# Reshaping a minibinder against ParE

Our target is the plasmid stabilization system protein ParE from Chromatiaceae.

Target sequence: MVNAKKRYRLTADAAQDLLNIARYSVKTWGVAQSRAYAAELEETFVSLVDELLPAKPFSESLPDIMVWHNRFHSVYYTYETNEKGIAIIAVLHHKRDSHQTIANRLP

Starting binder: MDEEITFKQLMEFIFEFFKAVEEMPEDEEEVEKLSEEFLKMVFDKFAENGFITIQELFDIIEEFNKKTDGKDKEFYEHLLSLVKFLEKIKKNQ

Folding the sequences together gives this model.
């Protein structure tokens, strides 16, 4: 079984979200707790790839976008068409107005 | 030779980077600006491929150093130390 078979990738916007989260969490919680939270987020991404979490469609107007609400952040993703896996498009602190942010990240 | 860094290893690099930068005593605004620029280059490369390699980290550091015309040697040397640290961790796994 090949380790690369079940993959997630980060869009540029999602990578920036994660950098912002890392910067904020180090300032707020210190390095050790931030390291633990980053590991938690990656476990979430892997679990989403493996379809082990009951993620839901985000909205009817953006039917290809899935969402999972983690402890502090909501993870937004789509399925890859050419490979088995997902593209993480956003990792946003829980906000009720995320629809516009997500819509602006789509082509 | 061209070792791929996993997301977990990238985050470890990022957290060691923040730890090292936080302890630098000089001009916190300039260091924060340099840090933001460097980390953006790293994350953009990672997002492009879904991974980043050790060599690509060194390439980014060299490109960054050229952009700043070598003005902040202490910052540049910290970056090199962190990538060498990451090499040791990966080599021991």
């Amino acid at each position: 079984m090949v380790n690369a078979k079940k993959r997630y990738r980060l869009t540029a916007d999602a990578a920036q979200d994660l950098l912002n989260i890392a910067r904020y969490s180090v300032k707020t919680w210190g390095v050790a707790q931030s390291r633990a939270y980053a590991a938690e987020l990656e476990e979430t991404f892997v679990s989403l790839v493996d379809e082990l979490l009951p993620a839901k469609p985000f909205s009817e107007s953006l039917p290809d976008i899935m969402v999972w609400h983690n402890r502090f952040h909501s993870v937004y993703y789509t399925y890859e068409t050419n490979e088995k896996g997902i593209a993480i498009i956003a990792v946003l602190h829980h906000k009720r107005d995320s629809h516009q942010t997500i819509a602006n990240r789509l082509p | 030779m061209d070792e791929e860094i996993t997301f977990k290893q990238l985050m470890e690099f990022i957290f060691e980077f923040f730890k090292a930068v936080e302890e630098m005593p000089e001009d916190e605004e300039e260091v924060e600006k340099l840090s933001e620029e460097f980390l953006k280059m790293v994350f953009d490369k990672f997002a492009e491929n879904g991974f980043i390699t050790i060599q690509e980290l060194f390439d980014i550091i060299e490109e960054f150093n050229k952009k700043t015309d070598g003005k902040d040697k202490e910052f540049y040397e910290h970056l090199l130390s962190l990538v060498k640290f990451l090499e040791k961790i990966k080599k021991n796994q």

Every structure here is computed, and each verdict on binding comes from scoring a predicted interface, with nothing measured.

## 1. Met11Ile/Phe18Trp/Glu32Tyr

We begin with the starting binder as our template. Its Met11 touches target Ala38, Phe18 lies against target Ala22, Arg23 and Val26, and Glu32 pairs with target Lys27. The candidate ranks far lower. It has no reliable pose, so we can only suspect that branching or extra bulk spoils the fit.

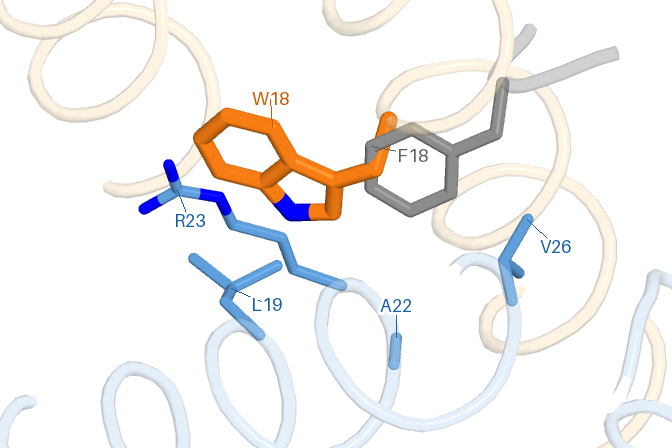
Phe18Trp near target Ala22, Arg23 and Val26, with the old side chain gray, the new one orange and target residues blue. Throughout, dashed lines are the polar contacts of just the one model drawn; only those that persist from model to model count as bonds in the text.

## 2. Phe15Leu/Phe18Ala

Now take two rings on the binder's first helix. Phe15 spans target Ala22, Val26, Ser34, Arg35 and Ala38, with Phe18 alongside. Predicted binding is reduced, and the complex becomes uncertain. Smaller side chains probably leave this surface poorly covered.

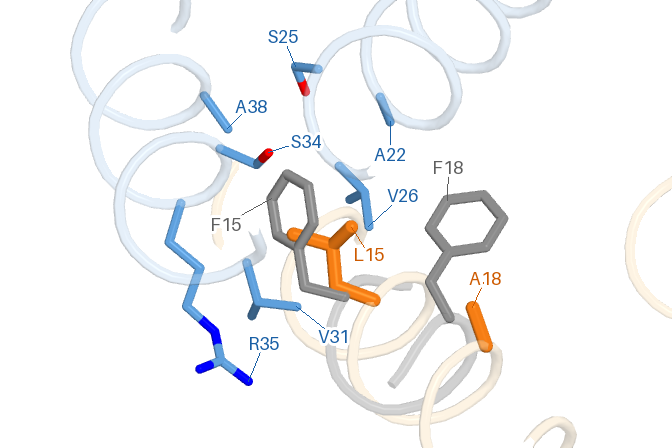
Phe15Leu/Phe18Ala near target Ala22, Val26 and Ala38.

## 3. Phe15Lys/Glu36Lys

Here binder Phe15 changes together with Glu36, which only grazes target Arg23. Predicted binding falls sharply, and no convincing placement emerges. Both lysines would bring positive charge near target arginines, one in place of a well-packed ring.

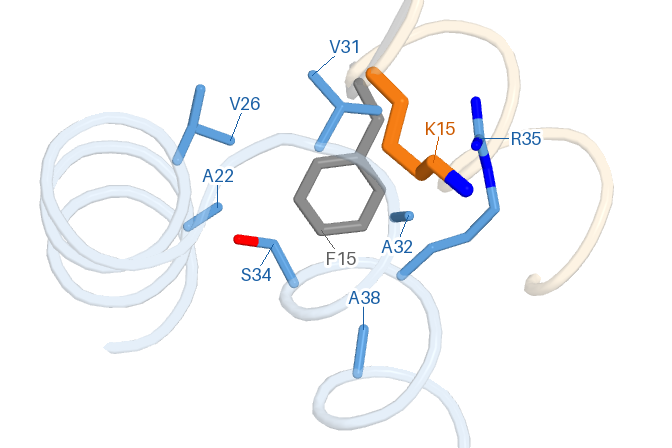
Phe15Lys, laid onto the earlier pose, near target Val26, Arg35 and Ala38.

## 4. Met11His/Ala47Ile

Binder Met11 and Ala47 each rest on a target alanine, Ala38 and Ala12 respectively. This candidate ranks lower, without a dependable pose. A polar ring may suit the first spot poorly, or isoleucine may crowd the second.

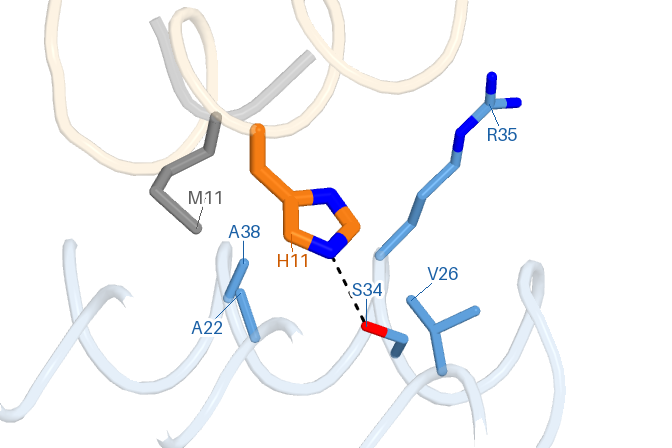
Met11His near target Ala22 and Ala38.

## 5. Glu16Gln/Leu39Gln/Phe46Ile

Binder Glu16 forms a salt bridge with target Arg35, while Leu39 and Phe46, on the second helix, touch target Leu19 and Leu10. Predicted binding is essentially unchanged, so we keep the template. Gln16 merely brushes target Val31 and Arg35, Gln39 still reaches Leu19, and Ile46 loses steady contact. Apparently the bridge and the ring can be spared here.

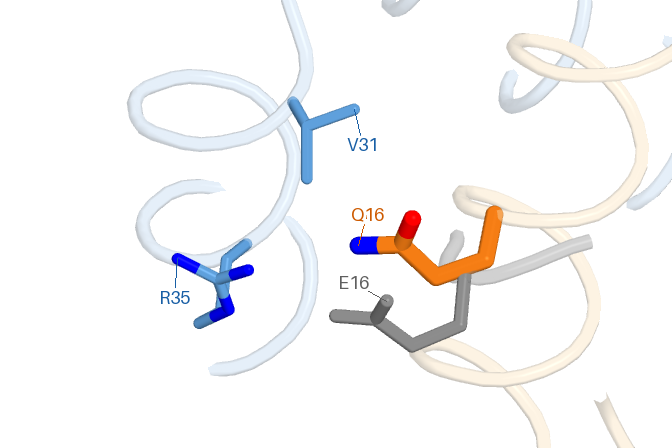
Glu16Gln beside target Val31 and Arg35.

## 6. Phe7Met/Ser35Trp/Glu36Gln

Binder Phe7 sits among target Tyr8, Leu10, Leu18 and Glu42; Ser35 and Glu36 skim target Arg23. The mutations are predicted to diminish binding. With the pose unresolved, losing the ring and adding a bulky tryptophan are both plausible causes.

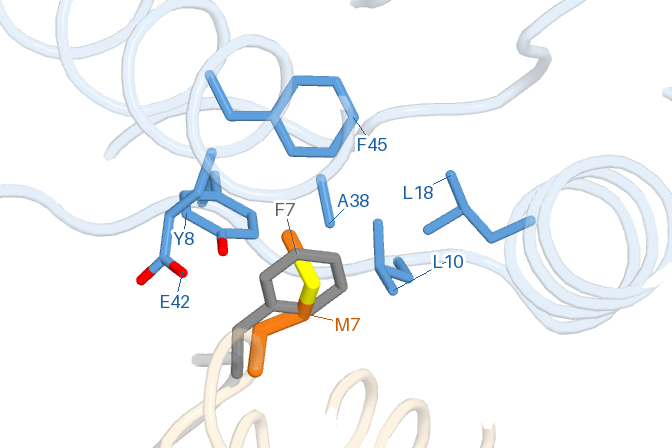
Phe7Met among target Tyr8, Leu10, Leu18 and Glu42.

## 7. Lys8Leu/Leu39Glu

Binder Lys8 hardly reaches target Glu42, and Leu39 leans on target Leu19. The candidate ranks far higher and becomes the template. Leu8 now covers target Ala38, Ala39 and Glu42. Glu39 keeps the Leu19 contact and adds a salt bridge to target Arg23. Nonpolar packing and charge pairing could both contribute.

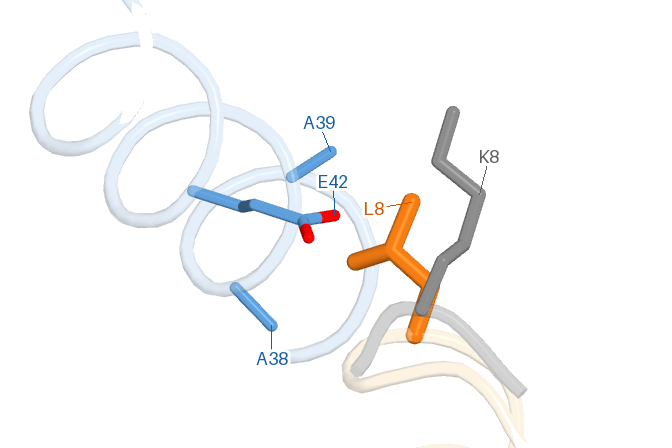
Lys8Leu beside target Ala38, Ala39 and Glu42.

## 8. Phe15Ser/Phe18Asp

We return to the binder's paired rings, which share target Ala22 and Val26; Phe15 now also reaches target Val31. Predicted binding is greatly reduced. Ser15 barely meets target Val31 and Arg35, Asp18 makes no lasting contact, and the binder shifts. Small polar groups seem unable to replace broad hydrophobic packing.

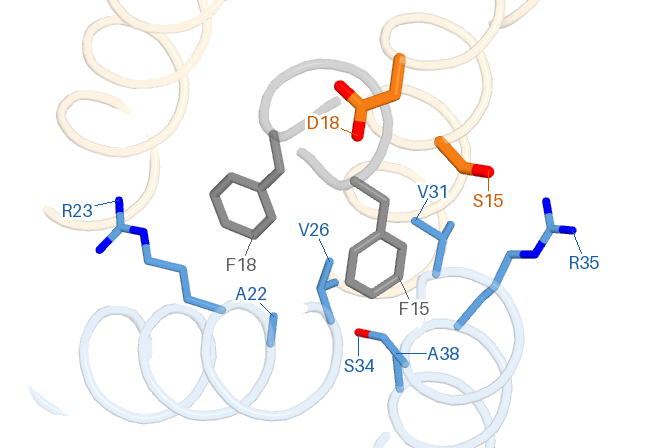
Phe15Ser/Phe18Asp near target Ala22, Arg23, Val26 and Arg35.

## 9. Glu16Gly/Lys19Arg/Phe46Gln

In the template, Glu16 pairs with target Arg35, Lys19 lies on target Val31, and Phe46 meets target Leu10. This combination ranks much lower. Gly16 and Arg19 have no stable contacts, and Gln46 touches target Ala15 instead. Since binder positions 16 and 46 tolerated other mutations, glycine weakening the helix or the lost Val31 contact may matter more.

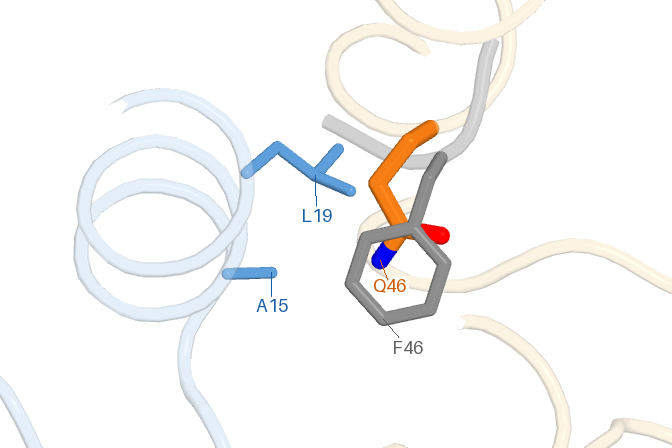
Phe46Gln near target Ala15 and Leu19, with the old binder laid onto the new pose.

## 10. Glu22Leu/Glu36Phe/Ala47Val

Binder Glu22 has no regular partner, Glu36 grazes target Arg23, and Ala47 touches target Ala12. Predicted binding is improved, and we carry all three mutations forward. Leu22 settles against target Val26 and Lys27, Phe36 against Arg23, and Val47 against Thr11 and Ala12. Extending nonpolar contact around the rim probably helps, as even lysine and arginine offer carbon chains to lean on.

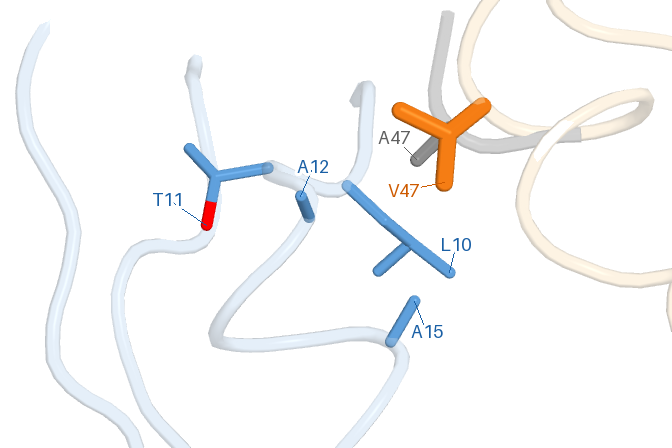
Ala47Val beside target Thr11 and Ala12.

## 11. Ile14Val/Gly50Gln

Binder Ile14 contacts target Leu19, while Gly50, in a loop, has no steady partner. The ranking hardly moves, and the template stays. Gln50 lies against target Arg9 and hydrogen-bonds to the Leu10 backbone, but Val14 only brushes target Leu19 and Ala22. A gain and a loss may be cancelling.

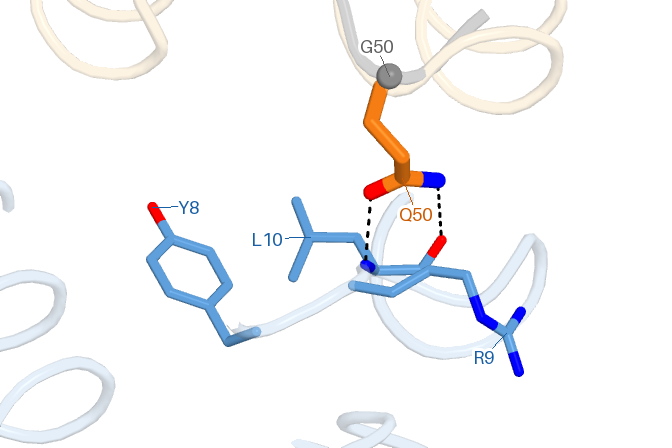
Gly50Gln beside target Tyr8, Arg9 and Leu10.

## 12. Glu12Asn/Glu39Leu

These two binder glutamates form salt bridges, Glu12 with target Arg35 and Glu39 with target Arg23. Predicted binding stays about level, and neither mutation is kept. Asn12 hydrogen-bonds to Arg35, and Leu39 still touches target Leu19. Binder Glu16 picks up a bridge to Arg35, which may compensate.

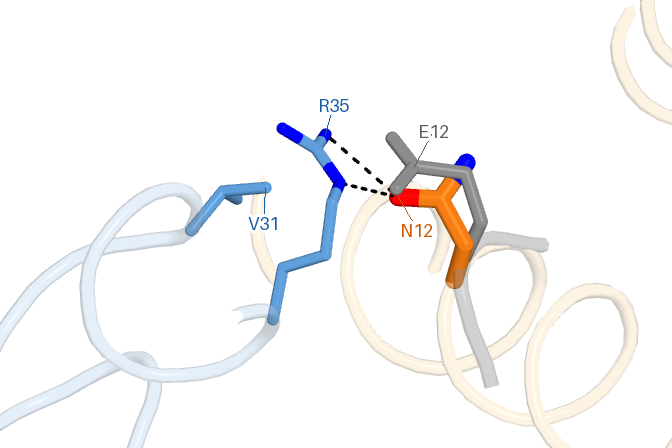
Glu12Asn near target Val31 and Arg35.

## 13. Ile14Val/Glu32Asp

Both mutations shorten a binder side chain: Ile14 on target Leu19, and Glu32, now without a steady partner. The candidate ranks lower. Yet Val14 still meets Leu19 and Asp32 remains unengaged, so the contacts don't explain the drop.

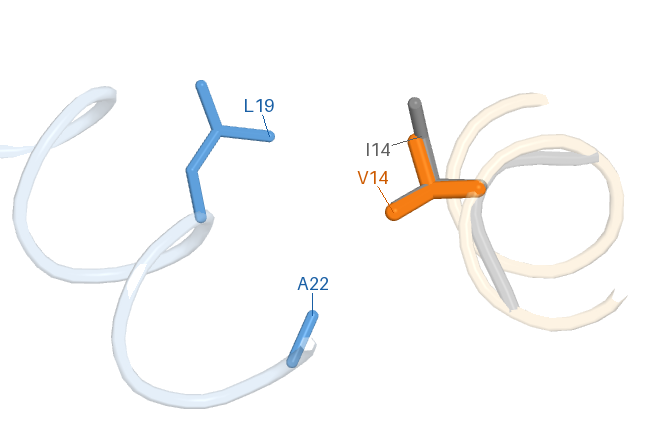
Ile14Val near target Leu19 and Ala22.

## 14. Leu8Lys/Leu10Phe

Binder Leu8 covers target Ala38, Ala39 and Glu42, whereas binder Leu10 makes no consistent contact. Predicted binding is about the same, leaving the template in place. Lys8 just grazes Glu42 and Phe10 stays unengaged. Binder Phe7 gains target Leu10, Ala38 and Phe45, perhaps making up the difference. So neither mutation from candidate 7 looks indispensable alone.

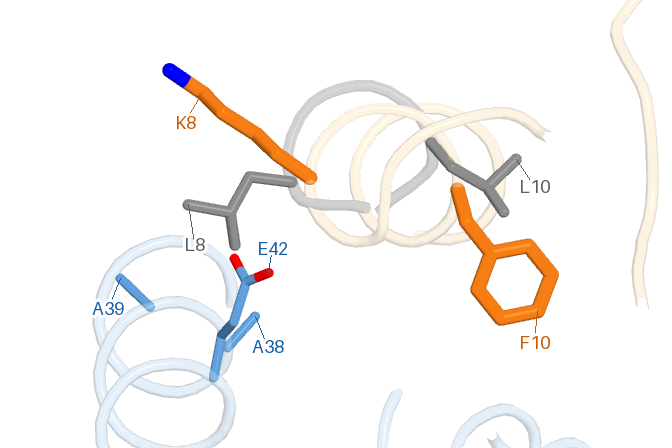
Leu8Lys/Leu10Phe, with target Ala38, Ala39 and Glu42.

## 15. Glu32Asp/Phe43Lys

Binder Glu32 is still unengaged, and Phe43 rests on target Ala15 and Leu19. The pair is predicted to boost binding and enters the template. Lys43 runs along target Ala12 and Gln16 to form a salt bridge with Asp13, while Asp32 finds no partner. That bridge is a plausible reason, although binder Phe7 also packs more widely and Val47 loses its contacts.

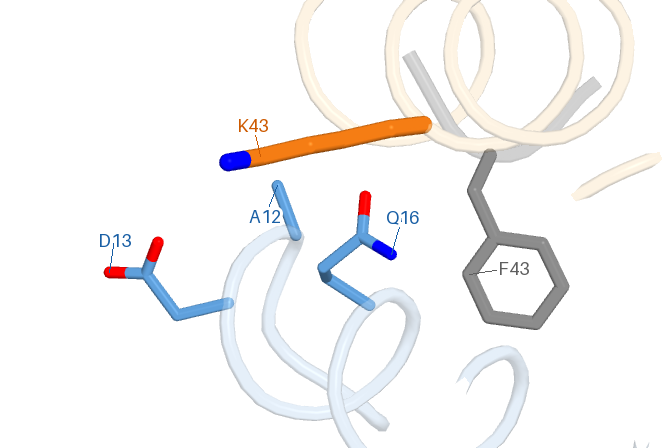
Phe43Lys near target Ala12, Asp13 and Gln16, with the old binder laid onto the new pose.

## 16. Phe15Tyr/Glu16Leu

Binder Phe15 fills the space between two target helices, and Glu16 pairs with target Arg35. The candidate ranks far lower and yields no trustworthy pose. Because Gln16 was tolerated, we might suspect that tyrosine's hydroxyl fits poorly, but Leu16 could share the blame.

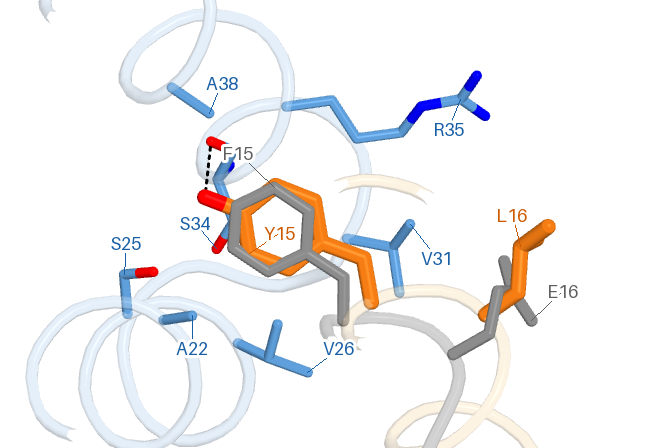
Phe15Tyr/Glu16Leu near target Ala22, Val26, Ser34 and Arg35.

## 17. Met11Ile/Val42Met

Binder Met11 now touches target Leu18 and Ala38, and Val42 touches target Leu19. Predicted binding is strongly reduced. Met42 keeps its contact, but Ile11 retains only Ala38. Binder Leu8 also loses its packing, and Lys43 its salt bridge. Methionine's long, flexible chain may reach where isoleucine cannot, though crowding by Met42 is also possible.

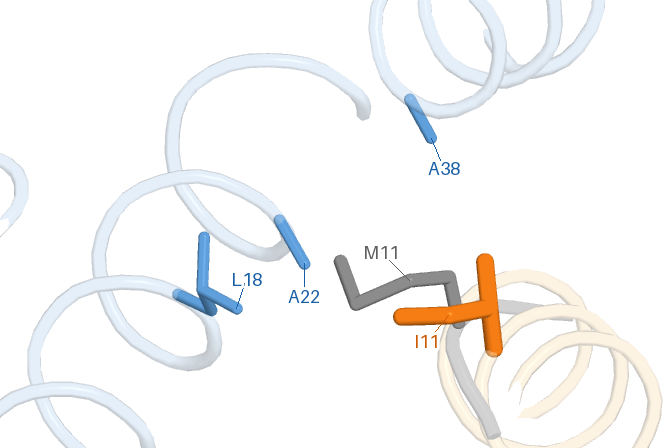
Met11Ile near target Leu18, Ala22 and Ala38.

## 18. Ile14Thr/Phe51Asn

Binder Ile14 lies on target Leu19, and Phe51, in the loop, has no steady target contact. This candidate ranks lower. Thr14 touches target Leu19 and Ala22, Asn51 stays unengaged, and binder Phe7 loses target Leu10. A hydroxyl may be unwelcome on this nonpolar patch, or Phe51 may support the binder's own fold.

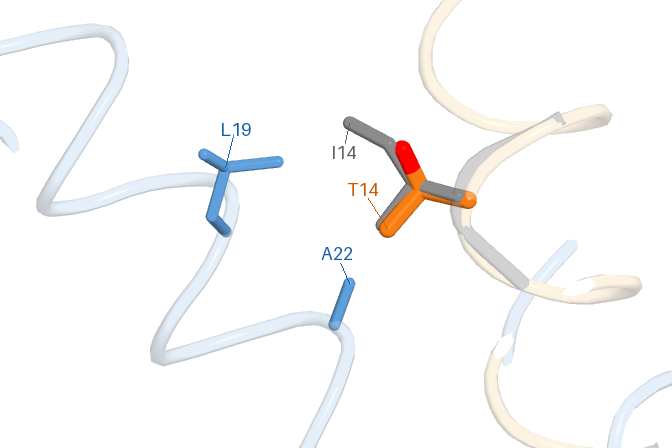
Ile14Thr beside target Leu19 and Ala22.

## What this target wants

The best design is candidate 15, which ranks far above the start and has a confidently predicted interface. It carries Lys8Leu/Glu22Leu/Glu32Asp/Glu36Phe/Leu39Glu/Phe43Lys/Ala47Val.

Final binder: MDEEITFLQLMEFIFEFFKAVLEMPEDEEEVDKLSFEFEKMVKDKFVENGFITIQELFDIIEEFNKKTDGKDKEFYEHLLSLVKFLEKIKKNQ

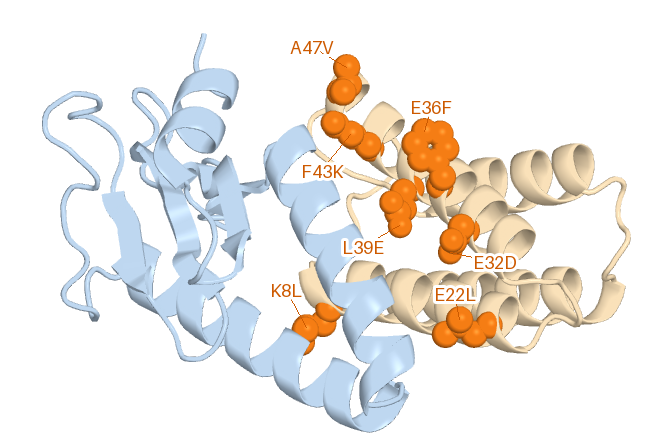
The final complex, with the target pale blue, the binder pale orange and side chains that differ from the start as orange spheres.

The predictions favor a hydrophobic face on the binder's first helix. Keep Phe7 against target Leu10, Leu18 and Phe45; Met11 against Leu18 and Ala38; Ile14 against Leu19; and Phe15 and Phe18 around Ala22 and Val26. Every candidate changing binder position 7, 11, 15 or 18 ranks lower, though always with other mutations present.

At the rim, they favor nonpolar side chains such as binder Leu8 and Leu22, and complementary charges: binder Glu39 facing target Arg23, Lys43 facing Asp13, and Glu12 or Glu16 facing Arg35. These look more negotiable than the core, since several can be lost with little predicted cost.

They argue against shrinking the central rings or making them polar, branching at binder position 11, and probably glycine within the first helix or lysines facing the target's arginines.